# Reading the interface between a minibinder and a kelch-motif protein

The binder covered a largely hydrophobic stretch of β-strands on its target, along with neighbouring loops and a strand edge available for backbone pairing. That target was the Rab9 effector protein with kelch motifs from Eleutherodactylus coqui, possibly just one domain of it.

Target sequence: MTWEQLRTKGEPPPPCAAHSLVCWKNFIYIFGGMTETGPISTMYRFDTEEHLWAQMKFESPSPPSRLDHSMCLVPWKIRADASAEDHKSVPICLIFGGMDTAGELFNDCYVTALQE

The starting minibinder, 81 residues long: GNRWFRVTLKAERDGDDAYVPIQVEVEIPVENPPVGQEREVRLRHRVDDHEWVVTIRLVGVEDEDGNPVVRATLIAAVRVN

This is the structural model for those sequences.
Amino acid sequence: MTWEQLRTKGEPPPPCAAHSLVCWKNFIYIFGGMTETGPISTMYRFDTEEHLWAQMKFESPSPPSRLDHSMCLVPWKIRADASAEDHKSVPICLIFGGMDTAGELFNDCYVTALQE
Amino acid sequence: GNRWFRVTLKAERDGDDAYVPIQVEVEIPVENPPVGQEREVRLRHRVDDHEWVVTIRLVGVEDEDGNPVVRATLIAAVRVN
């Protein structure tokens, strides 16, 4: 078995540790962690079919930078359009806990519906 | 666009190993009417030398204006060690 670095496109995350990672269909979502310049509060998505990184954009403030937090995605059914009997699923992402660089533990949860 | 919503843990101690959460809710807008679904999720939370399991319930409802939302509620926090 041989390891090989994939050639990827888009905006990859900086090298980081103690981040959280979840999978949804062909996507991998990564949040937080410690980088060379400090902890981050960004979410990245990797499309495993297109080999494409994207930094997810939010219309709200992000959860404070953190590491060692918990993260999960929950499939949530919604109607495909207002009148349809058809359903699609969107991921609801939850992030809980973790710590900042001062060693203070977070006791909050952040939730977002990733609808893009 | 996507938005983050914060749920702050508020709980009262119930014995040595558990907290009774005071209902702390947040409503998360979704694009289309809910399909009447409910989910529970568990997340790990570390405090000092102890690990806690936090349970959050998600329920599809309508807000006071009739818009579809997912109501996320912190319903339990239990120490596992």

None of these binders was made or assayed; all structures and outcomes are computed predictions.

Initially, the binder's first strand paired with target Cys109 and Val111, while binder Trp4 nestled among target Phe58, Pro63, Ile95 and Tyr110. Its third to fifth strands covered target Val74, Trp76, Leu94 and Phe96. Each mutant was compared with the reference, the best design up to that point.

## 1. F5M+E31D

Binder Phe5, in the first strand, paired with the backbone of target Val111, and loop residue Glu31 touched target Gln115. With both substitutions, predicted engagement was preserved. Met5 and Asp31 kept those contacts, probably because the hydrogen bonds used their backbones. The starting design remained the reference.

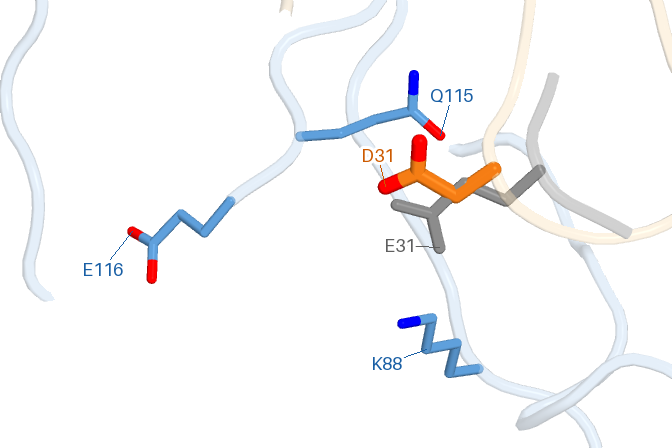
E31D, with the old side chain gray, the new one orange, and target Lys88, Gln115 and Glu116 blue. Only one of the repeated predictions is pictured each time, with dashes for its possible hydrogen bonds; the text goes by what most predictions agree on, which may be fewer bonds.

## 2. R3Q+V30P

In the binder's loops, Arg3 hydrogen-bonded to the backbone of target Glu59, and Val30 grazed target Gln115. I'd call this pair a predicted loser for binding. Gln3 lost that bond, Pro30 made no lasting contact, and binder Glu31 lost its bond to target Gln115. Either glutamine's shorter reach or proline's rigidity could have been responsible.

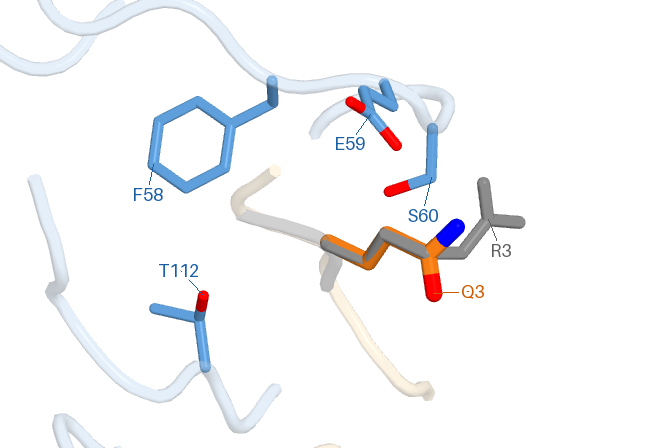
R3Q beside target Phe58, Glu59, Ser60 and Thr112.

## 3. V35I+E38D

Binder loop residue Val35 had no persistent target contact, and third-strand Glu38 only brushed target Trp76. The substitutions appeared inconsequential for modelled binding. The larger Ile35 reached target Lys77 and His87, perhaps too peripheral a contact to matter, while Asp38 stayed marginal.

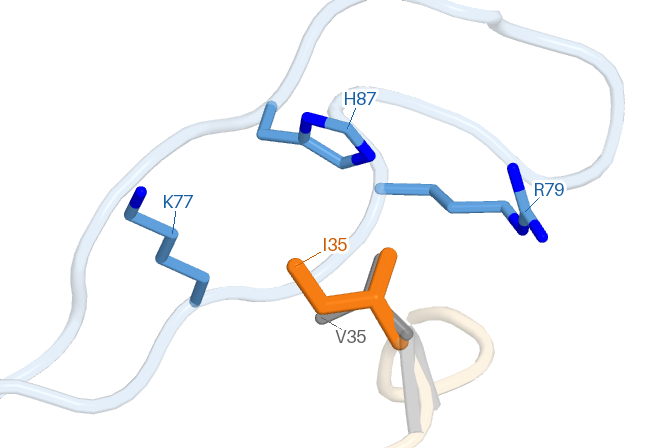
V35I near target Lys77, Arg79 and His87.

## 4. I56L+G60L

In the binder's fourth strand, Ile56 rested against target Leu94 and Cys109, while Gly60 skimmed target Trp76. The predicted effect was weaker binding. Leu60 gained packing against Trp76, but Leu56 lost steady contact, and binder Leu58 and Val70 left target Ile92. Altered branching or added bulk may have disturbed the sheet's fit.

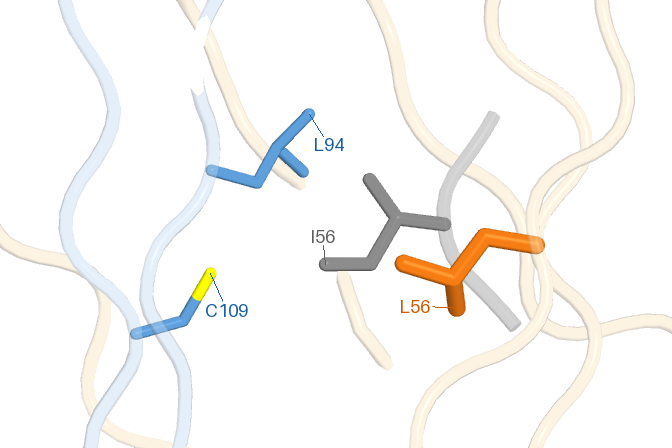
I56L with target Leu94 and Cys109.

## 5. V7Q+P33A

Binder Val7, in the first strand, both packed against and paired backbones with target Cys109; loop residue Pro33 grazed target Arg79. With these substitutions, predicted engagement was enhanced, and the mutant became the reference.

Gln7 kept only the backbone bond, and Ala33 made glancing contacts. Binder Leu9, however, now lay against target Phe96 and paired with target Asn107. Extended strand pairing plausibly explained the gain, though neither substitution could be credited alone.

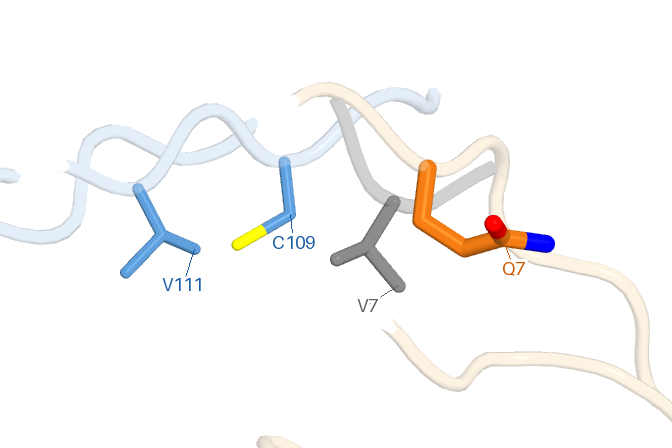
V7Q alongside target Cys109 and Val111.

## 6. E31Q+E38R

In this reference, binder Glu31 lightly touched target Ile78 and Gln115, as binder Glu38 did target Trp76. I'd call the pair neutral for predicted binding. Both replacements stayed on the fringe, suggesting that charge mattered little there.

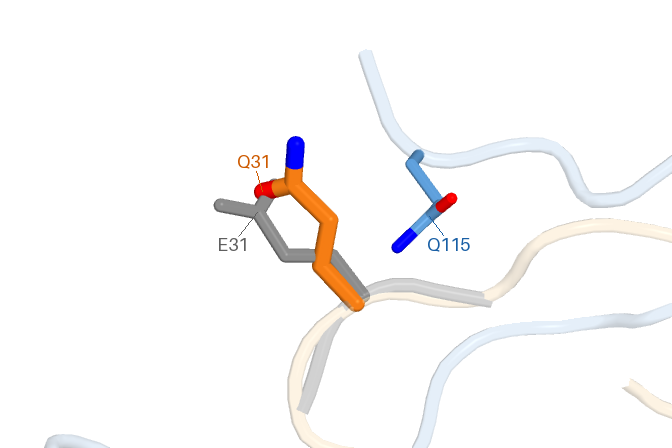
E31Q next to target Gln115.

## 7. I28L+R44Y

Binder Ile28, in the second strand, leaned on target Val111, and third-strand Arg44 hydrogen-bonded through its backbone to target Ser70. The changes appeared to make no real difference to computed binding. Tyr44 kept the bond, which needed no particular side chain. Leu28 added target Thr112, and binder His45 gained contacts with target His69 and Ser70, without evident benefit.

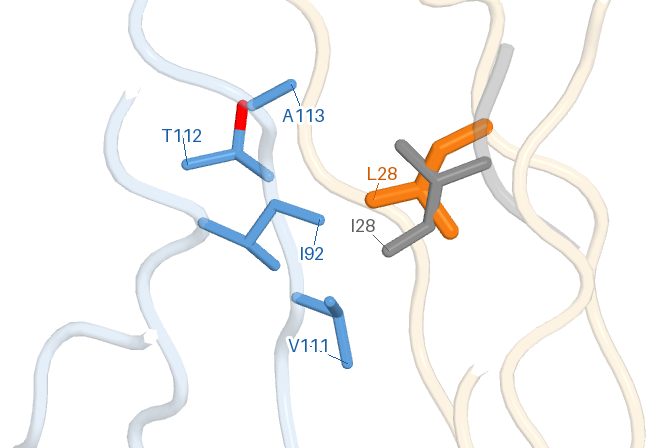
I28L among target Ile92, Val111, Thr112 and Ala113.

## 8. P34N+R46Y

Binder loop residue Pro34 skimmed target residues 77–79 and His87, while third-strand Arg46 grazed target Met99 and Leu105. Binding was predicted to be neither stronger nor weaker. Tyr46 remained peripheral, and Asn34 hydrogen-bonded to His87, a gain that competition from water may have offset.

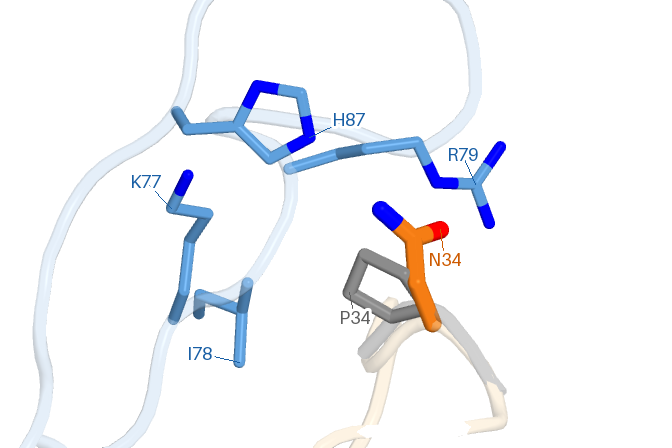
P34N near target Lys77, Ile78, Arg79 and His87.

## 9. I28V+V59E

Binder Ile28 still lay against target Val111, and fourth-strand Val59 scarcely reached target Trp76. Once the binder took on both substitutions, its expected engagement improved, making this the new reference.

Val28 touched target Val111 and Thr112, while Glu59 stayed marginal. Binder Leu9 added a hydrogen bond to target Asn107, and binder Val41 and His45 reached target Leu94 and His69, respectively. The sheet may have settled better, but mutant 7 gained similar packing without improving, so the contacts offered an incomplete explanation.

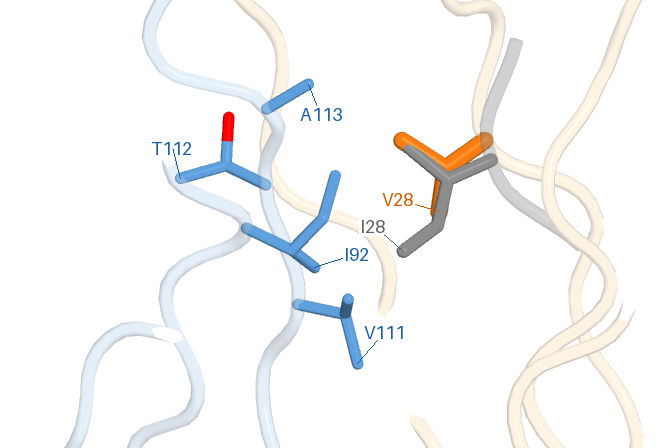
I28V among target Ile92, Val111, Thr112 and Ala113.

## 10. E38V+H45Y

In the binder's third strand, Glu38 brushed target Trp76, whereas His45 sat among target His69, Ser70, Phe96 and Gly97, hydrogen-bonding to Ser70. I'd rate this pair a loser for modelled binding. Val38 stayed peripheral; Tyr45 gave up His69 and Ser70 and bonded to the backbone of target Phe106. Tyrosine may have been too long for histidine's niche, although E38V could also have contributed.

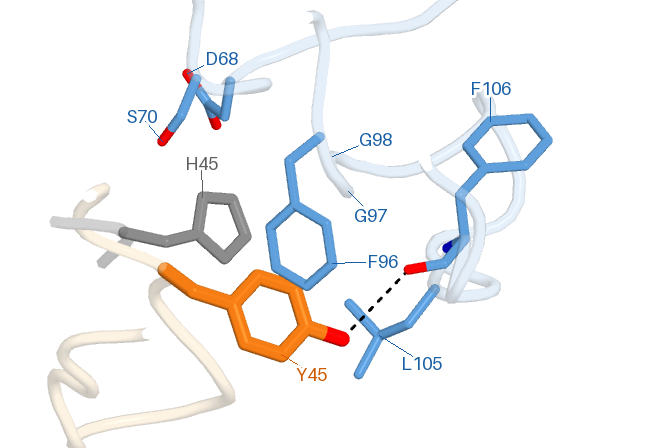
H45Y with target Ser70, Phe96, Gly97 and Phe106.

## 11. N32D+E38V

Binder loop residue Asn32 paired with the backbone of target Arg79, and binder Glu38 grazed target Trp76. The combination appeared detrimental to predicted binding. Both contacts survived, yet binder Trp4, Val41 and His45 lost packing with target Cys93, Leu94 and His69, respectively. Local contacts did not explain this. E38V had now featured in two setbacks, but never alone.

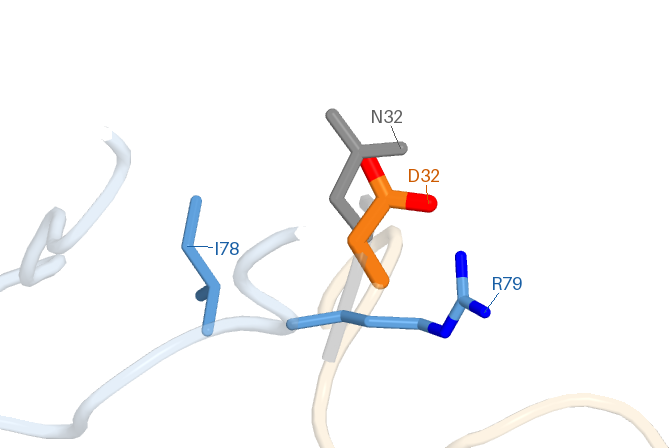
N32D beside target Ile78 and Arg79.

## 12. N32L+L43Q

Binder Asn32 held its backbone bond to target Arg79, while third-strand Leu43 covered target Ser70, Cys72 and Phe96. The expected effect was essentially unchanged binding. Leu32 kept the bond and added packing against target Arg79, Asp81 and Ala82; Gln43 lost Cys72. Gain and loss may have cancelled.

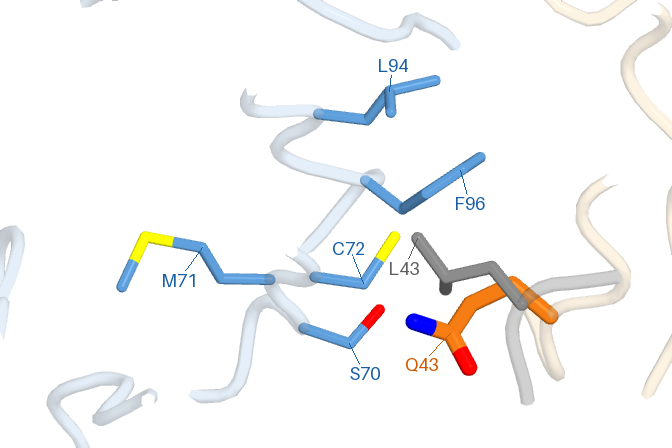
L43Q facing target Ser70, Cys72, Leu94 and Phe96.

## 13. K10Y+H45Y

Binder loop residue Lys10 made no lasting target contact, and His45 occupied its niche beside target Ser70. With these substitutions, predicted engagement was impaired. Tyr10 stayed uninvolved. Tyr45 reached target Phe106 and Asn107 but again surrendered target His69 and Ser70, strengthening the suspicion that histidine fitted better.

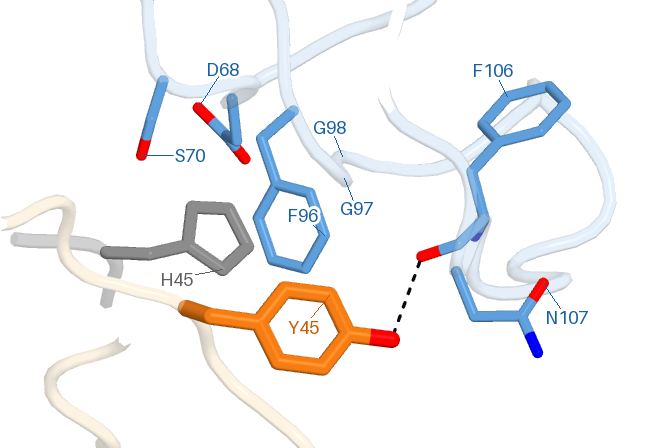
H45Y with target Ser70, Phe96, Phe106 and Asn107.

## 14. N2Y+Q7I

Near the binder's amino terminus, Asn2 touched target Phe58 and Leu114 and hydrogen-bonded to target Glu59 and Gln115; binder Gln7 paired with target Cys109. I'd call this mutant neutral for computed binding. Tyr2 added target Met56, Lys57 and Glu116, and Ile7 packed against Cys109. However, binder Leu9 lost its backbone pairing with target Asn107, possibly offsetting those gains.

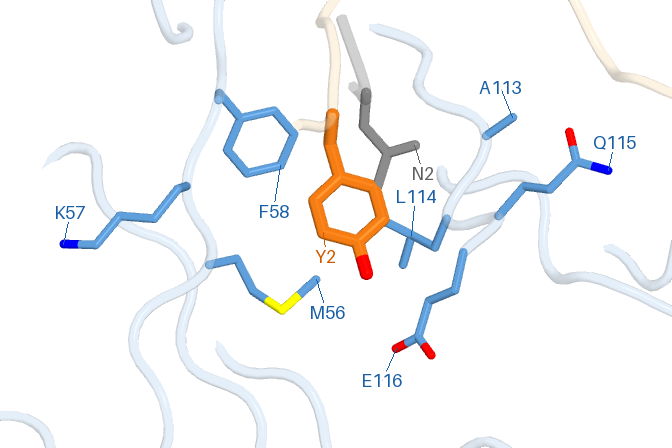
N2Y near target Met56, Lys57, Phe58, Leu114 and Glu116.

## 15. H45K+D49N

Binder His45 bridged target Ser70 and Phe96, while loop residue Asp49 had no stable target contact. The pair appeared harmful to predicted binding. Asn49 remained uninvolved. Lys45 kept Phe96 and bonded to the backbone of target Asp68, but lost target His69, Ser70 and Gly97. A flexible, charged chain was probably a poor substitute for a compact polar ring.

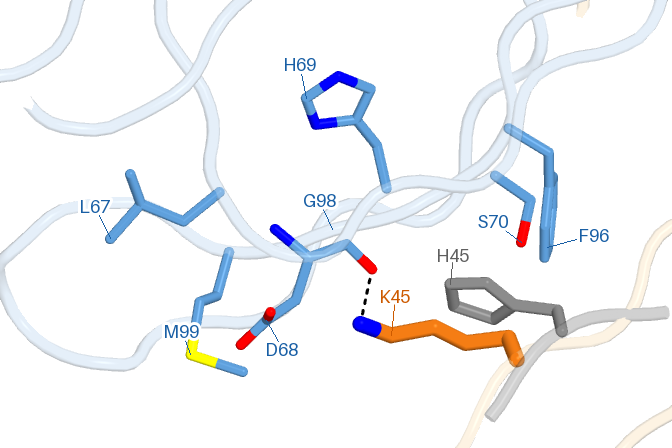
H45K among target Asp68, His69, Ser70 and Phe96.

## 16. V54F+V70I

Binder Val54, in the fourth strand, met target Phe96, and Val70, in the fifth, met target Trp76. The predicted effect was much weaker binding. Both replacements kept their partners, and Ile70 added target Ile92, but binder Trp4, Leu9 and Val28 each lost an interaction. Extra bulk, at either position or both, may have shifted an already snug sheet.

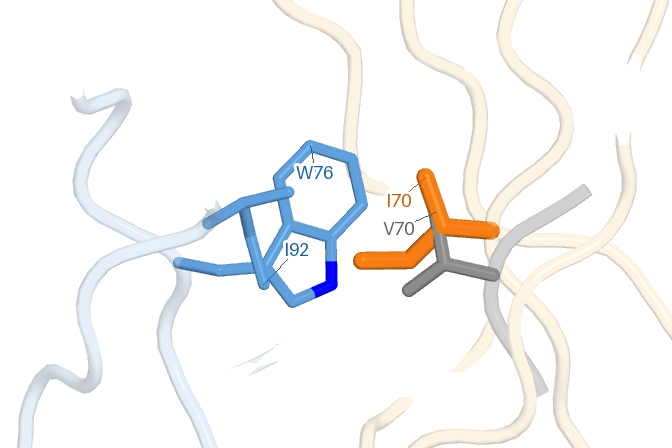
V70I against target Trp76 and Ile92.

## The resulting design

The best design was mutant 9, carrying V7Q+P33A+I28V+V59E. It was predicted to bind far better than the start, and its interface was modelled with confidence.

Final sequence: GNRWFRQTLKAERDGDDAYVPIQVEVEVPVENAPVGQEREVRLRHRVDDHEWVVTIRLEGVEDEDGNPVVRATLIAAVRVN

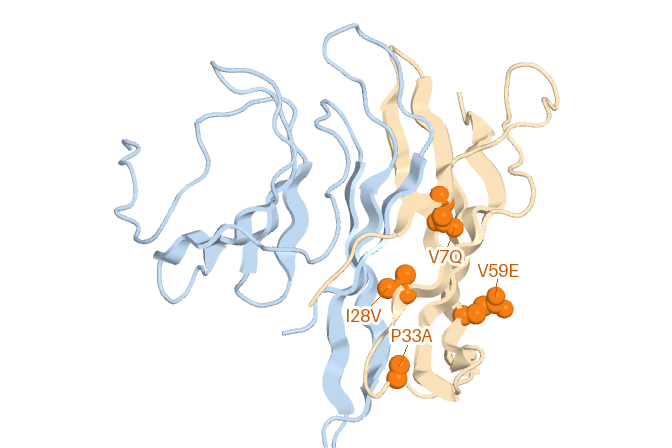
The final complex, with the target pale blue, the binder pale orange, and side chains differing from the start as orange spheres.

## What this target wants

The predictions favored backbone pairing from binder positions 5, 7 and 9 to target Val111, Cys109 and Asn107. Glutamine at 7 accompanied the full pairing, whereas valine and isoleucine did not. Binder Trp4, never substituted, supplied a large aromatic anchor, and Arg3 offered a long hydrogen-bond donor for the backbone of target Glu59.

Over the hydrophobic patch, they favored closely fitting aliphatic side chains: binder Val28, Val54, Ile56 and Val70. At binder position 45, they favored histidine, able to pack against target Phe96 while bonding to target Ser70.

Because substitutions came in pairs, the warnings remain tentative. The predictions argued against tyrosine or lysine at 45, enlarging 54 and 70 together, I56L+G60L, R3Q+V30P and N32D+E38V. Additional contacts at the rim generally brought little predicted benefit.